Interviewer: What chemical problem does this site on the DUF4440 domain-containing protein from Weeksellaceae pose for a binder?

Designer: It mixes greasy methionines, leucines and phenylalanines with charged and hydroxyl-bearing side chains. A binder has to cover nonpolar surface without leaving polar groups stranded away from water.

Interviewer: The target's sequence is: MGLLTTGHLAEGQTKKGINKQITQTMDLQTEKQAIEKVLMTYEDALNTSDVNKVLQVYGEDGMFMPTTLPTATGTEELKESYTSIFKMIQLTVKFTIEEIIVSGDVAFVRTSSKGTVLIHANGETGSEANREFFLLQKKNGEWKITRYMFNKSSK

The starting minibinder, with 82 residues and three helices, is: SYTEEEEAERALYIFFGGIYPKSVQPTLEEAEYDLRAAEESLRLLKALHEKHGPEPVSDESVEHLEEIVRDFEETVEELKAQ

Structure prediction before any mutation:
């Protein structure tokens, strides 16, 4: 008789209780992996100037909230905002996921980012470092960005 | 709609965080709406922070979102000063 068979199941837990706990843990990790994929898809969309891919990761009620500029709300304003951004600059950024918080159909993601911005009009390149905060909501079984905010990492 | 020059300034301010020329700034009403949306996000995050659960929200995440809300507050204050 191994310790694993007797000690883990007989001490006031049923096989159903242990399986439920394992299933709940796997569900959380599955949600975090799906959310991470959304963030990496967004990163790729920025780095490839792909407006359609940006719109795919935003909910139809999504808000791009850059603090010092008018917020772009909803699919049409988001399309206009990101089309304008990609016309003017080329981003090369890398997100680092610092924390993913999941509660039901709501999630927050805190990130940091580093990269460069190429300004098309004059060919100049600048360095960029930001901290980002995403609010996501699960809609029809898919995680969508509903709010995206950021500020500078330093200063 | 914006001119091409105004669009370029907009992109620069998005990624450099500078003070916008007046012609591309939000209105005070828009900035106040954005502040309320950011405050609502913070309120929700703080409620999750106080919950008992397997992965509570870190202090760092609350502090970061508080800094973002302060940035929206500053935008409102700057527009009121104009």
């Amino acid at each position: 008789m191994g310790l694993l068979t007797t000690g883990h199941l007989a001490e006031g837990q049923t096989k159903k209780g242990i399986n439920k706990q394992i299933t709940q843990t796997m569900d959380l990790q599955t949600e975090k992996q799906a959310i991470e994929k959304v963030l990496m898809t967004y990163e790729d969309a920025l780095n490839t100037s792909d407006v359609n891919k940006v719109l795919q990761v935003y909910g139809e009620d999504g808000m791009f909230m850059p603090t010092t500029l008018p917020t772009a709300t909803g699919t049409e304003e988001l399309k206009e905002s990101y089309t304008s951004i990609f016309k003017m600059i080329q981003l090369t950024v890398k997100f680092t996921i610092e924390e993913i918080i999941v509660s039901g159909d709501v999630a927050f993601v805190r990130t940091s980012s580093k990269g460069t911005v190429l300004i098309h009009a004059n060919g100049e390149t600048g360095s960029e470092a930001n901290r980002e905060f995403f609010l996501l909501q699960k809609k029809n079984g898919e995680w969508k960005i509903t709010r995206y905010m950021f500020n500078k990492s330093s200063k | 709609s914006y001119t091409e020059e105004e669009e370029a300034e907009r992109a620069l301010y998005i990624f450099f965080g500078g003070i916008y020329p007046k012609s591309v700034q939000p209105t005070l009403e828009e900035a106040e709406y954005d502040l309320r949306a950011a405050e609502e996000s913070l309120r929700l995050l703080k409620a999750l922070h106080e919950k008992h659960g397997p992965e509570p929200v870190s202090d760092e995440s609350v502090e970061h979102l508080e800094e973002i809300v302060r940035d929206f507050e500053e935008t409102v204050e700057e527009l009121k000063a104009q």

What kind of evidence do we have?

Designer: All the structures and all the changes in binding are computed predictions, not measurements.

Interviewer: How does a mutant with F16L and L48F compare with the start?

Designer: It ranks about level, so the start stays. In helix 1, Leu16 only grazes the target's Ile119, where the larger phenylalanine rests. In helix 2, Phe48 keeps leucine's contacts with target Ser103 and Phe108 and adds Val106. A loss and a gain may cancel, or neither may matter much.

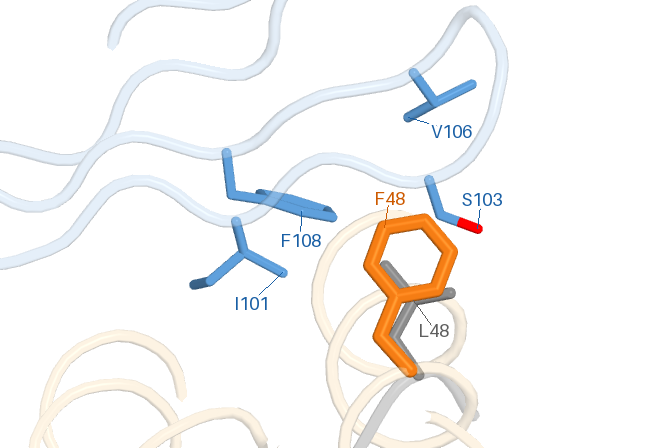
L48F is shown near target Ser103, Val106 and Phe108, with the old side chain gray, the new one orange and target residues blue. Each close-up shows one of several predicted models, with close polar atoms joined by dashes; the discussion ignores those that don't recur across predictions.

Interviewer: What about F15R with H64Q?

Designer: The predicted effect is neutral, and neither is kept. Like the ring it replaces, Arg15 lies against target Ile89, Leu91 and Val117, and it adds a salt bridge to Glu128. In helix 3, Gln64 trades histidine's hydrogen bond to target Asn151 for one to the Glu132 backbone, plausibly an even exchange.

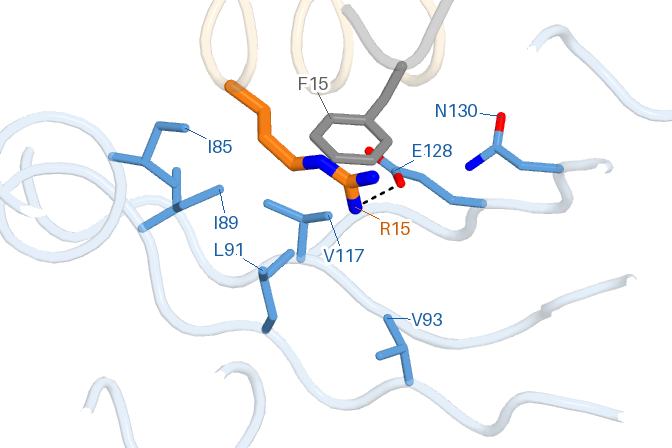
F15R is shown among target Ile89, Leu91, Val117 and Glu128, with the old binder laid onto the new pose.

Interviewer: And if F15R comes with I14F?

Designer: That mutant also scores level with the start and is set aside. The binder shifts: Phe14 loses isoleucine's contacts with target Phe64 and Leu69, and Arg15 merely brushes target Lys152. The contacts don't explain why the ranking holds.

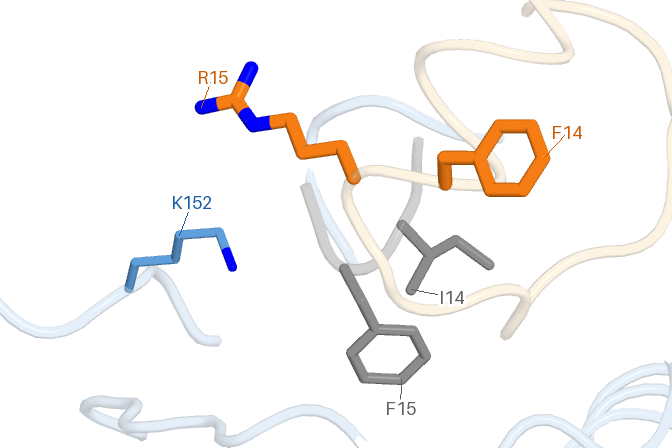
F15R and I14F are shown with target Lys152, the old binder overlaid on the new pose.

Interviewer: How do G17S and I68R fare?

Designer: They rank worse. Binder Ile68 makes a nonpolar contact with target Met149. Arginine keeps it and hydrogen-bonds to target Asn151, but brings its positive charge near Arg131, while the binder's His64 and Asp71 lose their own bonds to Asn151. Repulsion is a plausible cause, though replacing the flexible loop glycine could contribute.

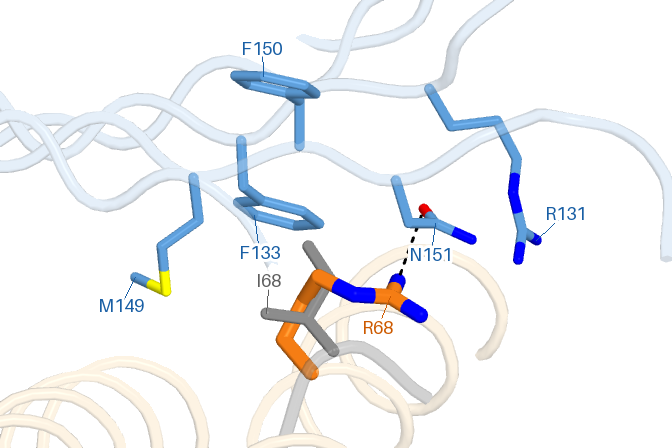
I68R is shown beside target Arg131, Met149 and Asn151.

Interviewer: What happens with E55V and S58A, in the loop before helix 3?

Designer: They are predicted to impair binding. Valine cannot form Glu55's salt bridge to target Lys32. Ala58 retains a backbone hydrogen bond to target Glu99 but lacks the hydroxyl for serine's side-chain bond. Either polar loss could be responsible.

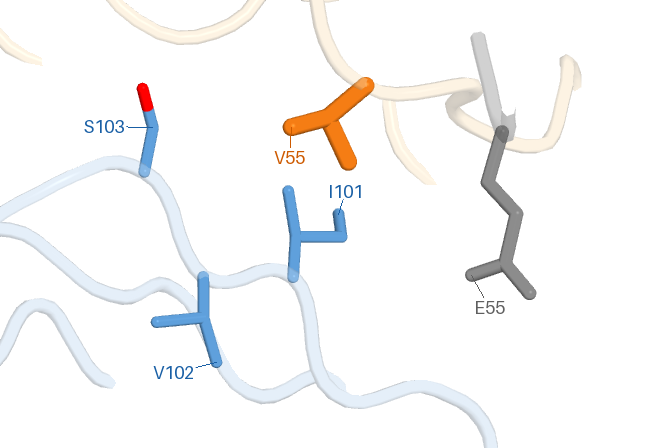
E55V is shown near target Ile101, Val102 and Ser103, with the old binder overlaid on the new pose.

Interviewer: What about Y20P and A37I?

Designer: This mutant ranks better and becomes the best design so far. In helix 2, Ile37 keeps alanine's backbone hydrogen bond to target Arg147, and its branched side chain now reaches Met63, Met65 and Arg147. Pro20 touches target Thr68 and Leu69, as tyrosine does. Fuller packing against the methionines may help, as may a stiffer loop, but the pair doesn't separate them.

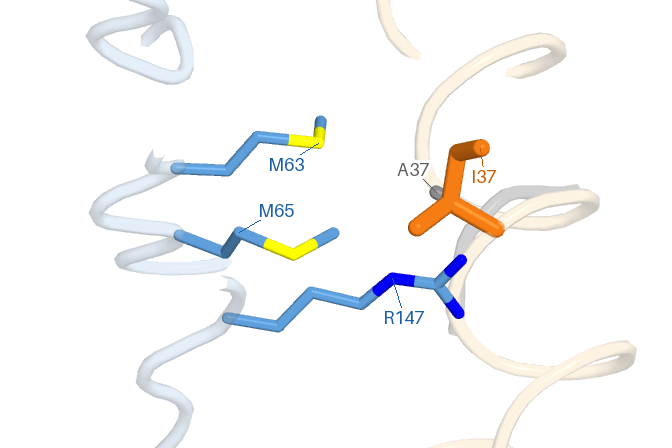
A37I is shown with target Met63, Met65 and Arg147.

Interviewer: What does A8L do on that background?

Designer: Its predicted effect is positive, and it is carried forward. Both side chains meet target Met88 from helix 1, but leucine offers more nonpolar surface. The binder's neighboring Glu7 also gains contact with Met88 and a salt bridge to target Lys87, suggesting that this end of the helix settles more snugly.

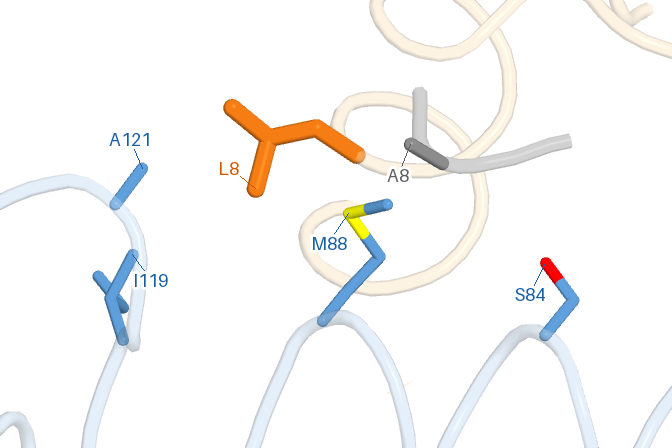
A8L is shown near target Ser84, Met88 and Ile119.

Interviewer: And the loop substitutions V24L and P56V?

Designer: They score above the best design so far, and both stay. The local contacts hardly explain it: Leu24 touches target Leu69 more lightly than valine does, and Val56, like proline, only skims target Glu99, now with Ile101. The benefit may be indirect. Binder Glu7 gains a hydrogen bond to target Ser84 and Leu8 reaches target Ile119, although Glu55 loses its salt bridge.

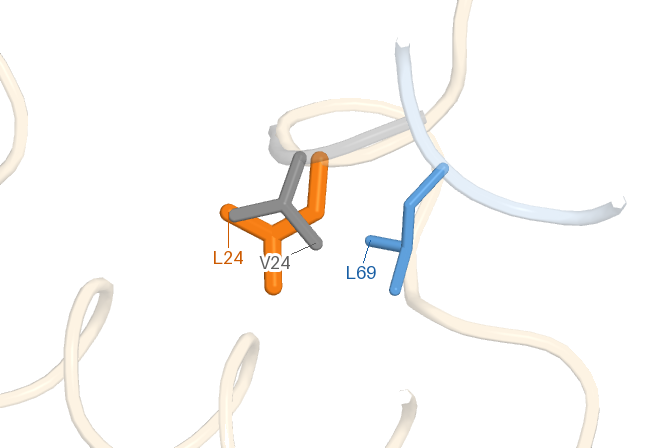
V24L is shown beside target Leu69.

Interviewer: How does P26D with T75Q rank?

Designer: Far worse. The binder's loop residue Pro26 rests against target Leu69 and Pro70, which aspartate scarcely reaches. Gln75 preserves threonine's hydrogen bond to the target's Thr67 backbone. I suspect the swap of a rigid ring for a charge beside nonpolar residues, though Gln75 isn't cleared. Binder Glu7 and Leu8 also lose contact with target Met88.

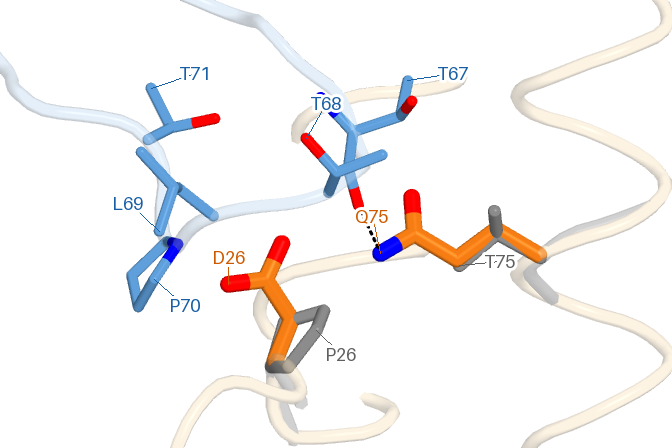
P26D and T75Q are shown along target Thr67, Thr68, Leu69, Pro70 and Thr71.

Interviewer: What does F15R do alone?

Designer: Predicted binding is essentially unchanged, so Phe15 stays. Arginine again lies along target Ile89, Leu91 and Val117 and pairs with Glu128, but gives up Ile85. Its long hydrocarbon stem apparently stands in for much of the ring, and the salt bridge brings no net advantage.

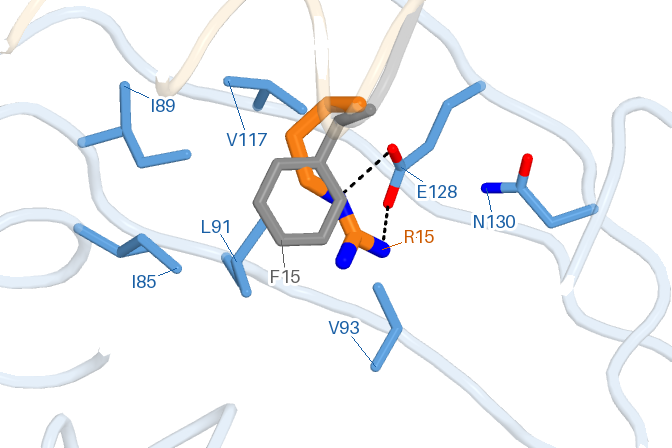
F15R is shown among target Ile85, Ile89, Leu91, Val117 and Glu128.

Interviewer: And Y13R with L48N?

Designer: They rank alongside the best design so far and aren't adopted. Binder position 13 only brushes target Leu69 either way. Asn48 exchanges leucine's packing against target Ser103 and Phe108 for a hydrogen bond to Ser103. This partly polar patch seems to accept either chemistry.

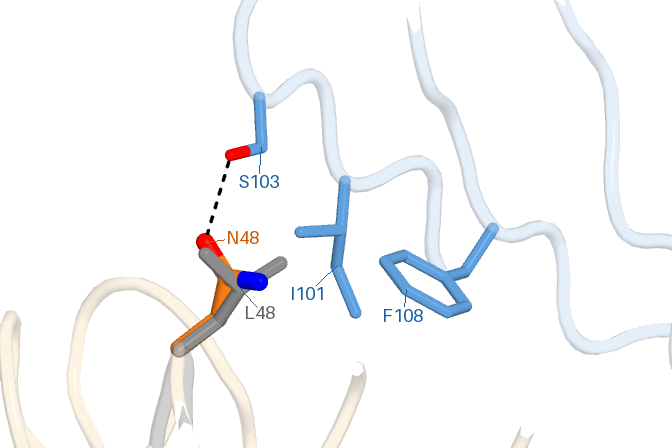
L48N is shown with target Ile101, Ser103 and Phe108.

Interviewer: What about P20N?

Designer: It is predicted to impair binding. Asparagine hydrogen-bonds to target Thr68 but loses proline's packing against Thr68 and Leu69. Hydrogen bonds from binder Phe15, Asp71 and Thr75 disappear while others form. This single substitution shows that proline is favored over asparagine here, perhaps for its nonpolar ring, a feature tyrosine shares.

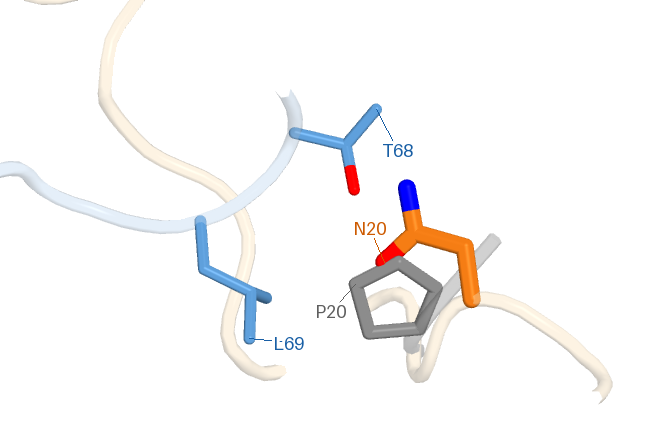
P20N is shown beside target Thr68 and Leu69.

Interviewer: How do R10T and S61D compare?

Designer: They score below the best design so far. The short Thr10 loses arginine's hydrogen bond to target Ser81 and most of its contact with Leu69. In helix 3, Ser61 hydrogen-bonds to both Glu99 and Arg110 of the target. Aspartate forms a salt bridge with Arg110 but sits near the negative Glu99. A neutral hydroxyl probably suits that mixed pair better, although either substitution could carry the cost.

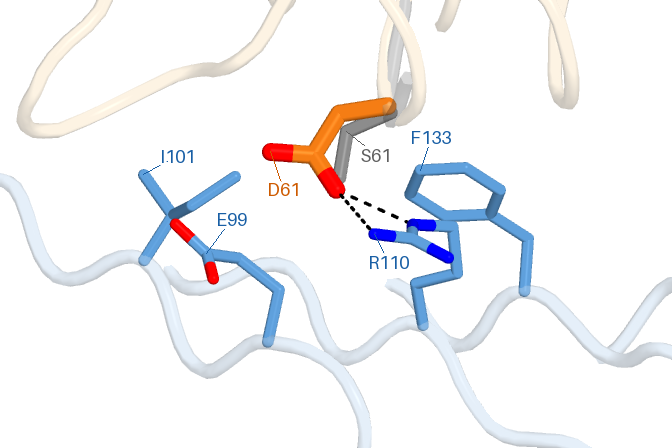
S61D is shown with target Glu99, Ile101, Arg110 and Phe133.

Interviewer: What about R10E with D34P?

Designer: The predicted effect is negative. Glu10 has no lasting contact with the target. Pro34 loses aspartate's hydrogen bond to target Thr71 and only grazes Met65. Proline also lacks a backbone amide hydrogen and may disturb helix 2. Both mutants lacking Arg10 rank worse, but neither isolates its role.

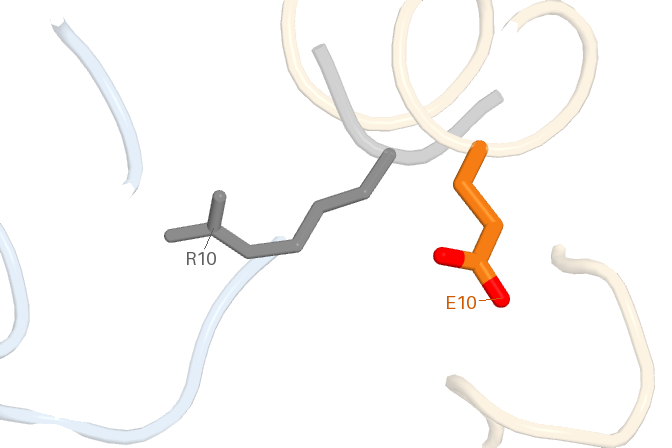
R10E is shown with the old binder overlaid on the new pose and no target residue close enough to draw.

Interviewer: What does L44N do?

Designer: It makes little difference to the ranking, and leucine stays. Binder Leu44 leans on target Phe108 from helix 2, whereas asparagine hardly meets it. That contact seems dispensable, perhaps because binder Leu45 and Leu48 also cover the ring.

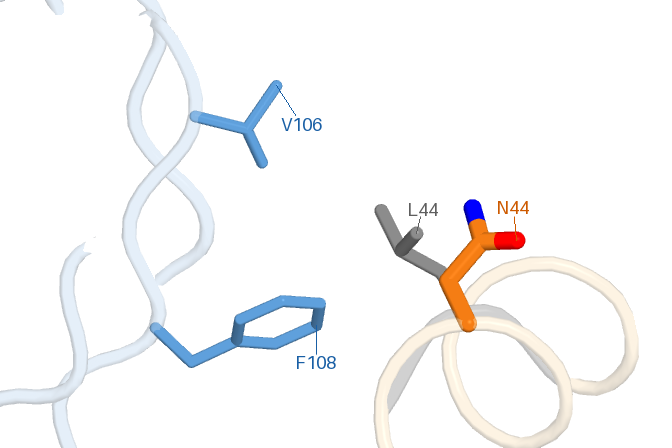
L44N is shown near target Val106 and Phe108.

Interviewer: And L12H with F72Y?

Designer: That mutant ranks worse. His12 loses most of leucine's contact with target Ile119. Binder Phe72 nestles against target Met65, Thr67 and Met149; tyrosine keeps Thr67 and hydrogen-bonds to the Met65 backbone, but no longer packs with either methionine. Both substitutions add polarity at greasy contacts, so either could be the cause.

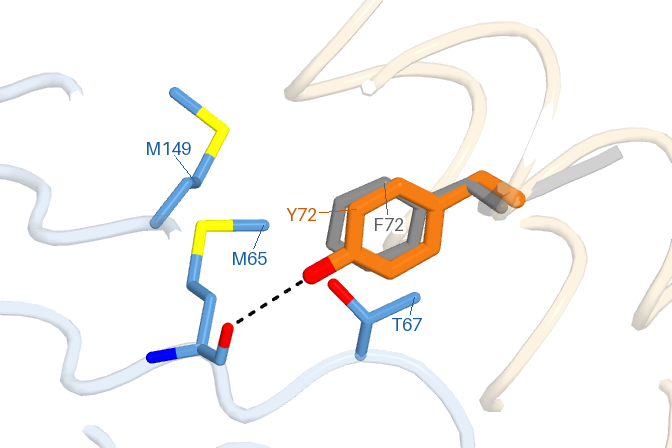
F72Y is shown with target Met65, Thr67 and Met149.

Interviewer: Which design is best overall?

Designer: The one carrying A8L, Y20P, V24L, A37I and P56V. It ranks far better than the start, and its interface is predicted with confidence.

Its sequence is: SYTEEEELERALYIFFGGIPPKSLQPTLEEAEYDLRIAEESLRLLKALHEKHGPEVVSDESVEHLEEIVRDFEETVEELKAQ

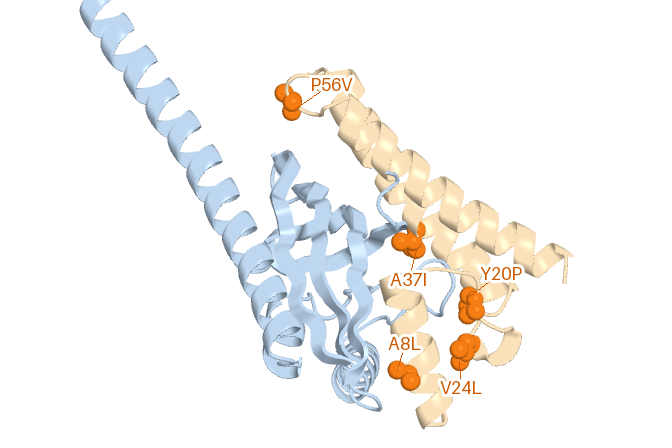
The whole final complex is shown with the target pale blue, the binder pale orange and the side chains that differ from the start as orange spheres.

Interviewer: So what does this target want from a binder?

Designer: The predictions favor broad nonpolar coverage. On helix 1, Leu8 meets target Met88 and is the only substitution that ranks better on its own, while Leu12, Ile14 and Phe15 extend the greasy face. Loop prolines at 20 and 26 rest against target Leu69. The binder's Ile37, Ile68 and Phe72 supply bulky hydrophobic side chains for the target's Met63, Met65 and Met149.

Around that, the favored design has matched polar partners: Arg10 for target Ser81, Asp34 for target Thr71, and small hydroxyls at 58 and 61 for target Glu99. Much of this rests on paired substitutions, so individual roles are inferred. Binder positions 15, 44 and 48 look more tolerant, with 15 accepting a long charged side chain.

The predictions argue against putting like charges beside target Glu99 or Arg131, placing proline within helix 2, or making the loop prolines polar. An added hydrogen bond or salt bridge that costs existing packing tends to break even at best.